# Mutating a nanobody against a Fis family transcriptional regulator

The starting design is a 122-residue nanobody (VHH) that rests mainly its CDR2 and CDR3 loops against a helix and a neighbouring strand of its target, a Fis family transcriptional regulator. All structures and binding effects here are computed predictions, not experimental findings.

Target sequence: MKALGKREMGRLERELVACLTDACETAKAEIVGFSWLTHRLDPEDFPGSLRITWVFEQEADKAAAVAGDAKARMLALTCQALDHAGIQLDHPAWHVRYDSEEACARVHGGDWGKRLQGH

Starting design: EVQLVESGGGVVQPGRSLRLSCAASGFTFSNYVMHWVRQAPGKGLEWIGNILIYGYTFYNPSLKSLVTISRDDSTNTLYLQMNSLRAEDTAIYYCARGKGQGSMYGGPFDSWGKGTLVTVSS

Structure prediction before any mutation:
């Protein structure tokens, strides 16, 4: 995939948001401590820049989920959303991040805009 | 400290248009999805729509033809344009900062303004 214009990026984000919303609601019902998910991307480097972050309330719950069966489930839900949105990635797992409100509060004072930009 | 301050409310006649503003400070405005929400007297919160960091918008389907959301990242300002106002549009209008993108019709909010009252009345 190549750089996308503003209109095409808007359409793509609409589809991705719809699909990730479905994934988020499914995961809230299944995964202990999971709170919300989000994505970021750079239109100049798509799809390589795409990052999907799964956010937990507590670091301990995140650690347990990542160490257990929930990690495979989160990746599967992410892949399903990407497939429905028509986004192909060579290595989807490399685009998935796991984080917590606790860590963001401790390190970035709760500022998710800053946290998500690469810290 | 995150602050969101709505303005532009007041009394307006039915059929008129009104533009609300939300002045943002204390955070990097251009990095956040922003939302408008309203609450009519005696009713629950109603999501109006949002605007993503690259300018794409999602709207409540029942309001889609009546509202337009825009943002000016150079002045840290979110706008709501409302047209053909009706008495049922009387409400307190709030802007809200989203944590991220996770919903077509709204998402988790981490900050809210105090709201601005719009009264549509003869």
């Amino acid at each position: 995939m190549k750089a996308l214009g503003k209109r095409e990026m808007g359409r793509l984000e609409r589809e991705l948001v719809a699909c990730l919303t479905d994934a988020c609601e499914t995961a809230k019902a299944e995964i202990v401590g999971f709170s919300w998910l989000t994505h970021r991307l750079d239109p100049e480097d798509f799809p390589g820049s795409l990052r999907i972050t799964w956010v937990f309330e507590q670091e301990a719950d995140k650690a347990a989920a990542v160490a257990g069966d929930a990690k495979a489930r989160m990746l599967a839900l992410t892949c399903q959303a990407l497939d429905h949105a028509g986004i192909q990635l060579d290595h989807p797992a490399w685009h998935v991040r796991y984080d917590s409100e606790e860590a963001c509060a401790r390190v970035h004072g709760g500022d998710w805009g800053k946290r998500l930009q690469g810290h | 400290e995150v602050q969101l301050v709505e303005s532009g409310g007041g009394v307006v006649q039915p059929g008129r248009s009104l533009r609300l503003s939300c002045a943002a400070s204390g955070f990097t405005f251009s990095n956040y999805v922003m939302h408008w929400v309203r609450q009519a007297p005696g009713k629950g919160l109603e999501w109006i729509g949002n605007i993503l960091i690259y300018g794409y918008t999602f709207y409540n389907p029942s309001l889609k033809s009546l509202v337009t959301i825009s943002r000016d990242d150079s002045t840290n300002t979110l706008y709501l344009q409302m047209n053909s106002l009706r008495a049922e549009d009387t409400a307190i209008y709030y802007c809200a900062r989203g944590k991220g993108q996770g919903s077509m019709y709204g998402g988790p909010f981490d900050s809210w303004g105090k709201g601005t009252l719009v009264t549509v009345s003869s």

Residues are numbered sequentially along each chain, not by an antibody scheme.

In CDR2, L52, Y56 and F58 lie along the target helix, covering its G10, E13, R14 and V17, while Y54 reaches target L41 and P43. In CDR3, K99 forms a salt bridge with target E101 and joins P108 against target W36. Binder Q101 hydrogen-bonds to target T38 and H39, the G102 backbone bonds to target T21, and M104 touches target A18. From CDR1, Y32 hydrogen-bonds to target D111 and G113.

## S103R

With S103R engineered into this binder, the target is predicted to find it a looser partner. The serine, in CDR3, only grazes target V17 and T21, and the arginine mutant cannot be placed reliably. A long, charged side chain may not fit beside the helix here. The starting design stays.

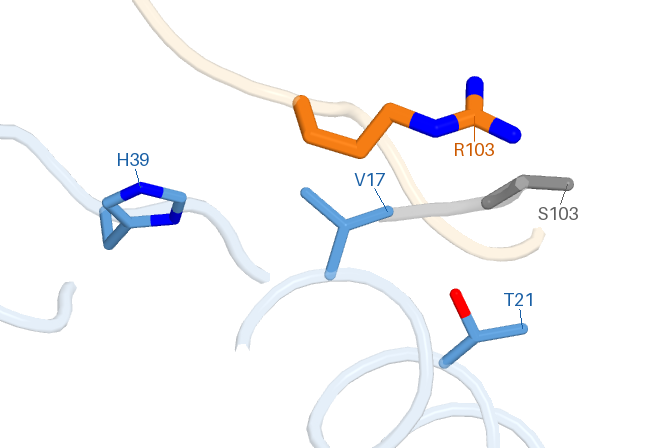
S103R laid onto the earlier design's pose, with the old side chain gray, the new one orange and target V17, T21 and H39 blue. Dashes in these pictures mark polar contacts in a single prediction; only those that persist from model to model count as bonds in the text.

## I53R

In silico, the I53R mutant's affinity improves over the starting design. The isoleucine has no steady partner, whereas arginine reaches from CDR2 to form a salt bridge with target E13, a likely source of the gain. Elsewhere, binder Y56 picks up target R11 and M104 meets target L20 and L37, although Q101 loses its backbone bond to target T38. I53R is carried forward.

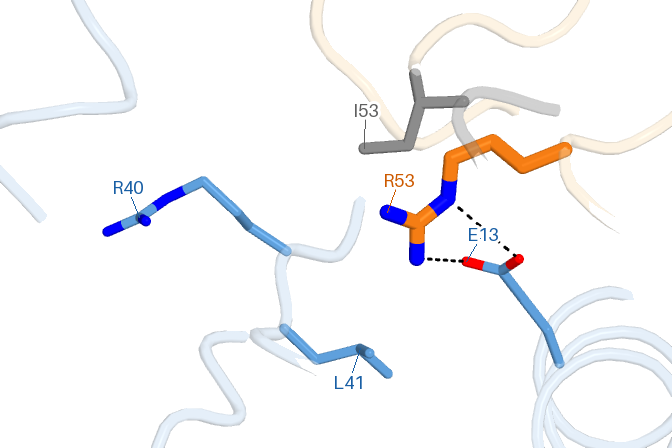
I53R with target E13, R40 and L41.

## Y56D, F58V and G100M

Under Y56D, F58V and G100M, the interface is expected to become far weaker than in the best design so far. Binder Y56 and F58 cover target G10, R11, R14 and V17, while G100 brushes target W112 and L116. The mutant has no dependable pose. Stripping two aromatic rings from the helix plausibly hurts, but the added methionine could also contribute.

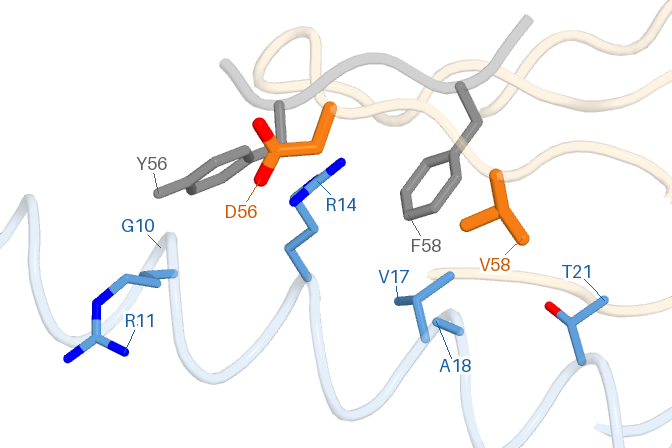
Y56D and F58V with target G10, R11, R14 and V17.

## Y105R

For the Y105R mutant, computed binding shows a gain over the best design so far. The CDR3 tyrosine leans on target V17 and T21. Arginine keeps the T21 contact and adds a salt bridge to target D22, suggesting that a complementary charge serves better here than a ring. Y105R is kept alongside I53R.

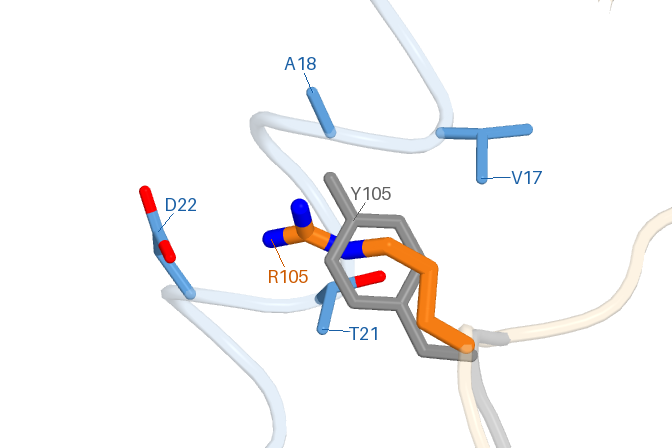
Y105R with target V17, A18, T21 and D22.

## R53H, K99Q and S103G

The predicted call on R53H, K99Q and S103G is that they greatly reduce binding. Histidine is shorter than arginine and mostly neutral, and glutamine is uncharged, so the salt bridges to target E13 and E101 are probably forfeited. Binder K99 also lies against target W36 and W112, and glycine at 103 may loosen the loop. With no trustworthy pose and the changes made together, the cause stays open.

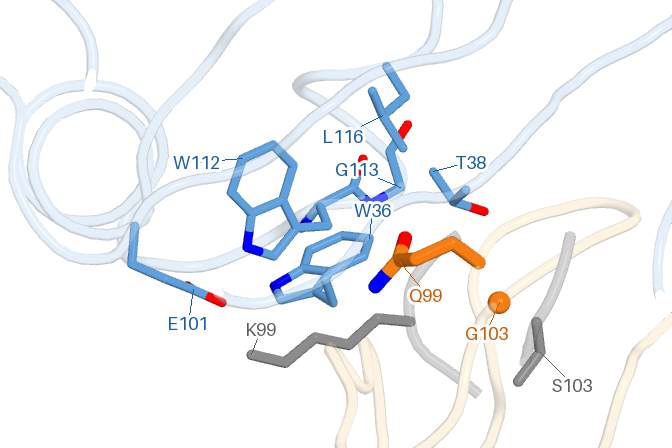
K99Q and S103G with target W36, T38, E101 and W112.

## G102T

If G102T is built in, the target is predicted to find the binder an essentially unchanged partner. Glycine bonds through its backbone to target T38 and H39. Threonine still bonds to both, adds a hydrogen bond to the H39 side chain and nestles against target V17, L20 and T38, while binder R105 loses touch with target T21. The richer contacts bring no clear benefit, and glycine stays.

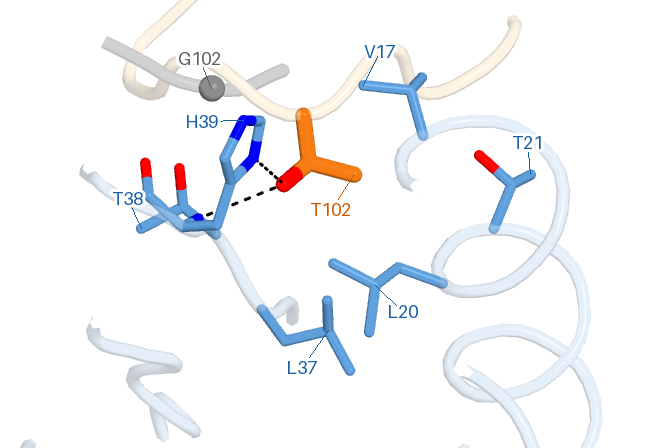
G102T with target V17, L20, T38 and H39.

## Q101A, G102S and M104A

In silico, the mutant with Q101A, G102S and M104A improves greatly in affinity over the best design so far. Beforehand, Q101 reaches target R40 and L41, and M104 lies across target L20, T21, C24 and L37. Afterwards, S102 sits against target L20, L37 and T38 and hydrogen-bonds to target H39 and T21. The backbones of A101 and A104 bond to target T38 and T21, respectively.

Smaller side chains may let CDR3 settle between helix and strand, though this mutant cannot assign the credit to any one change. All three mutations are carried forward.

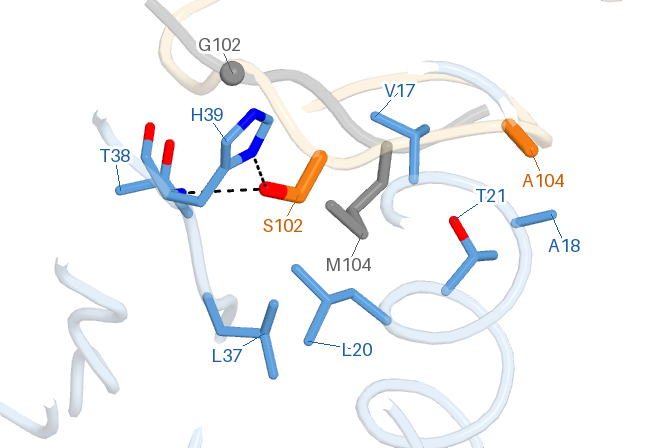
G102S and M104A, with the old binder laid onto the new pose, beside target L20, T21, L37, T38 and H39.

## Y56L, S103F and A104S

Under Y56L, S103F and A104S, the modelled interface becomes far weaker. Leucine retains target R14 but loses the tyrosine's contacts with target G10 and R11, and S104 gives up the bond to target T21. F103 lodges among target V17, L20, L37, T38 and H39, yet the pose shifts and binder L52 and Y54 lose helix contacts. Accommodating the ring may come at CDR2's expense.

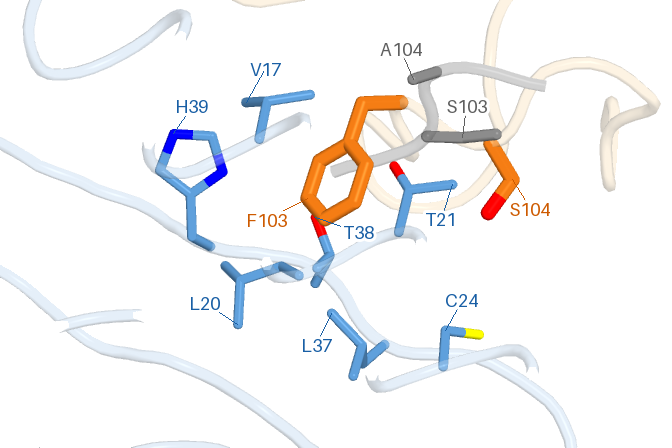
S103F and A104S with target V17, L20, T21, C24 and L37.

## S102T

Predicted binding for the S102T mutant comes out about level with the best design so far. Threonine keeps serine's contacts with target L20, L37 and T38 and its hydrogen bonds to target H39, though not the backbone bond to target T21. There seems to be room for the extra methyl group but no reward, so serine stays.

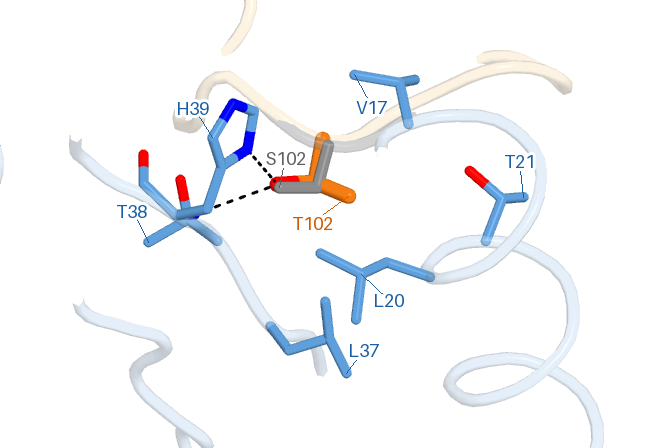
S102T with target L20, T21, L37, T38 and H39.

## R53I, S102G and R105Y

For R53I, S102G and R105Y, the prediction is sharply reduced binding. Each mutation restores a starting residue. I53 manages a backbone hydrogen bond to target E13 and Y105 rests on target T21 and E25, but the salt bridges to target E13 and D22 are gone. G102 merely skims target V17. The loss agrees with the earlier single arginine mutants, while glycine's share is unclear.

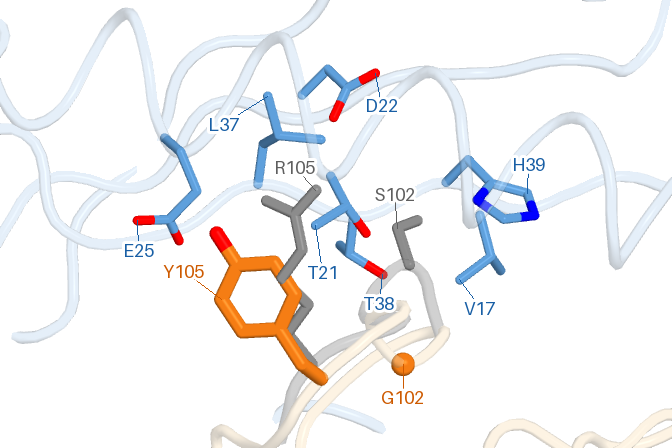
S102G and R105Y with target V17, T21, D22, E25 and H39.

## S102R

With S102R in place, the target is expected to find the binder a far looser partner. Serine fits between target L20, L37 and T38 while bonding to target H39, and no convincing arrangement emerges for arginine. Since glycine, serine and threonine are all tolerated, the likely problem is forcing a long, charged side chain into a confined, partly hydrophobic site.

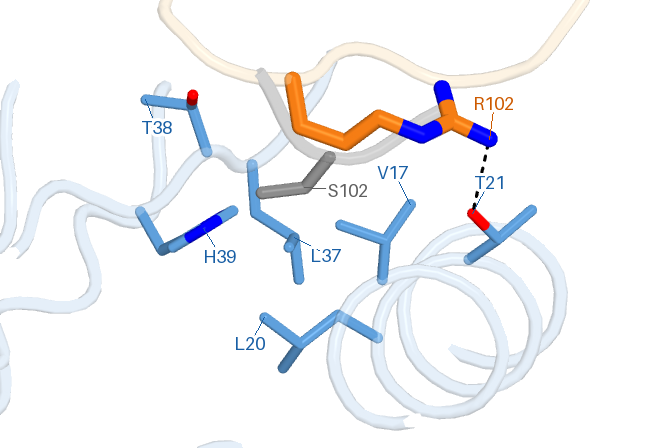
S102R with target L20, L37, T38 and H39.

## F58Y, S103F and R105G

In silico, affinity with F58Y, S103F and R105G declines steeply relative to the best design so far. The mutations add a hydroxyl to the ring lying on target R14, V17 and A18, put bulk at binder position 103, and remove the partner of target D22. Any of these could matter, and the mutant's placement is too uncertain to say more.

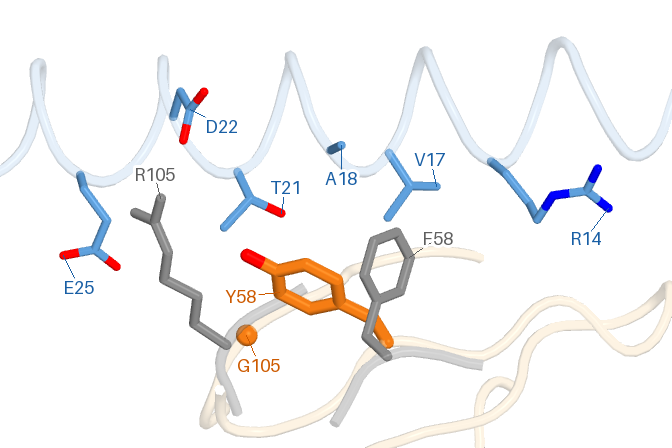
F58Y and R105G with target R14, V17, A18, T21 and D22.

## A101Q

Under A101Q, the interface is predicted to become neither clearly stronger nor clearly weaker. Both residues hydrogen-bond to target T38 through the backbone, which probably explains why the side chain matters little. This suggests that Q101A was not the main source of the earlier large gain. Alanine is retained.

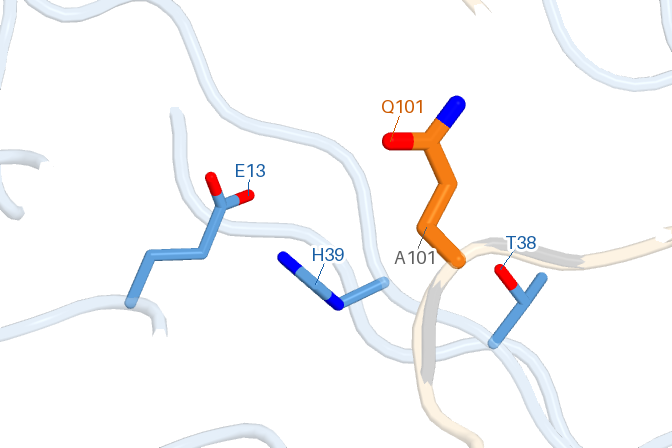
A101Q with target E13, T38 and H39.

## A104I

Computed binding for the A104I mutant shows a large loss relative to the best design so far. Isoleucine touches target T21 and C24 but lacks alanine's backbone bond to T21. Nearby, binder S102 loses its contact with target L20 and its bond to the target H39 backbone. The branched side chain may prop the loop away, which fits the idea that shrinking M104 helped earlier.

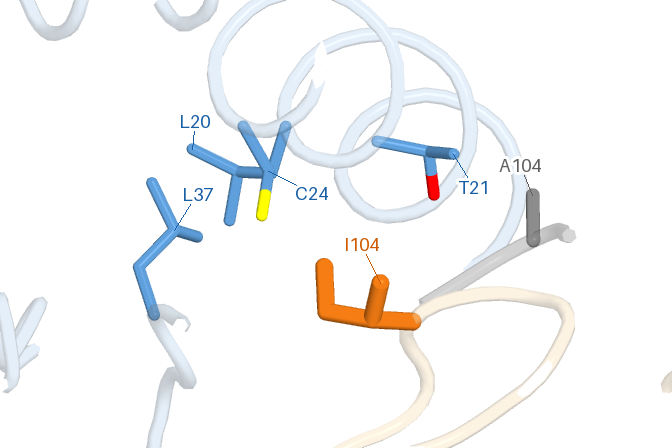
A104I, with the old binder laid onto the new pose, beside target L20, T21, C24 and L37.

## Y54H, A101T and S103H

The predicted call on Y54H, A101T and S103H is much weaker binding. H54 trades the tyrosine's contacts with target K6, G10 and E13 for target R14. T101 bonds to target T38 and H39, and H103 enters between helix and strand, while binder L52, Y56 and K99 all lose some packing. As with F103, new contacts around a larger residue accompany losses elsewhere, though no single mutation is isolated.

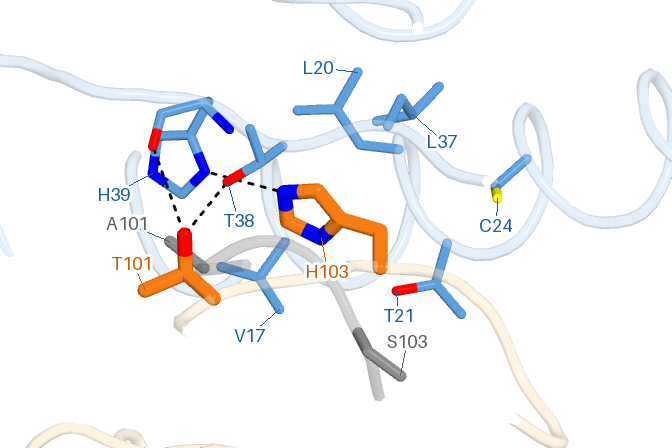
S103H and A101T with target V17, L20, T21, L37, T38 and H39.

## S103L

If S103L is introduced, the target is predicted to find the binder a looser partner. Leucine exchanges serine's glancing touch on target V17 and T21 for contact with target C24. That alone does not explain the loss, but together with S103R it suggests that this bend of CDR3 tolerates bulk poorly. Serine stays.

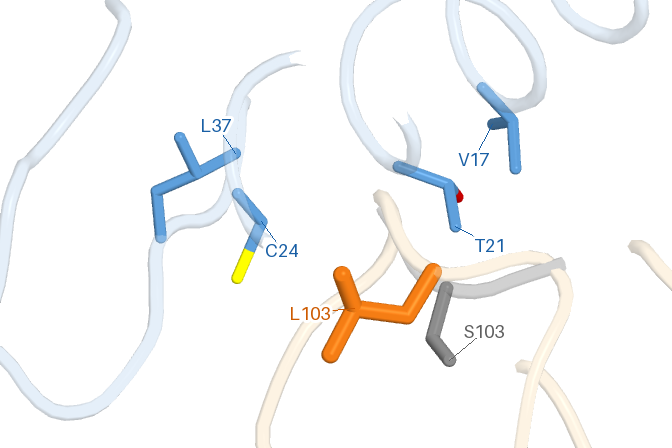
S103L with target V17, T21, C24 and L37.

## The best design: I53R, Q101A, G102S, M104A and Y105R

The overall best design carries these five mutations. It is predicted to bind far better than the starting design, and its interface is modelled with confidence.

Final sequence: EVQLVESGGGVVQPGRSLRLSCAASGFTFSNYVMHWVRQAPGKGLEWIGNILRYGYTFYNPSLKSLVTISRDDSTNTLYLQMNSLRAEDTAIYYCARGKGASSARGGPFDSWGKGTLVTVSS

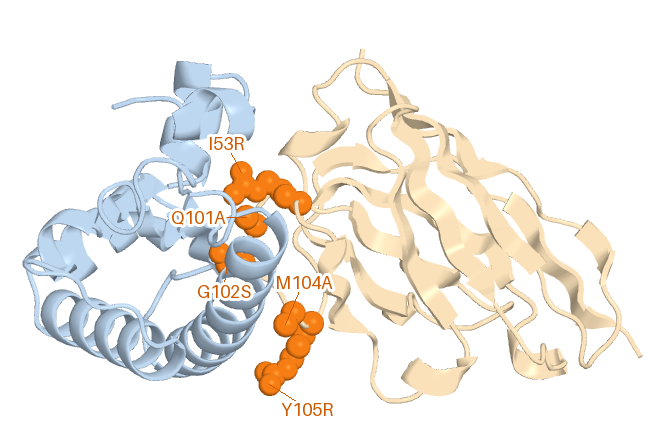
The whole final complex, with the target pale blue, the binder pale orange and the side chains that differ from the start as orange spheres.

## What this target wants from a binder

The predictions favor positive charges opposite the target's acidic residues: binder R53 for target E13, R105 for target D22, and K99 for target E101. Single mutants support both arginines, whereas K99 is changed only in combination. Along the target helix from K6 to A18, the favored designs keep aromatic rings at binder positions 54, 56 and 58, although that evidence also comes from combined mutations.

Between helix and strand, the predictions favor a compact CDR3 tip, with serine or threonine at 102 to hydrogen-bond with target H39, serine at 103, and alanine at 104 against target T21. Binder position 101 works through its backbone and accepts alanine or glutamine.

The changes to avoid are arginine at 102, bulky residues at 103 or 104, and loss of the salt bridges or aromatic cover. Extra contacts at one position are a poor guide to predicted affinity unless the rest of the interface stays seated.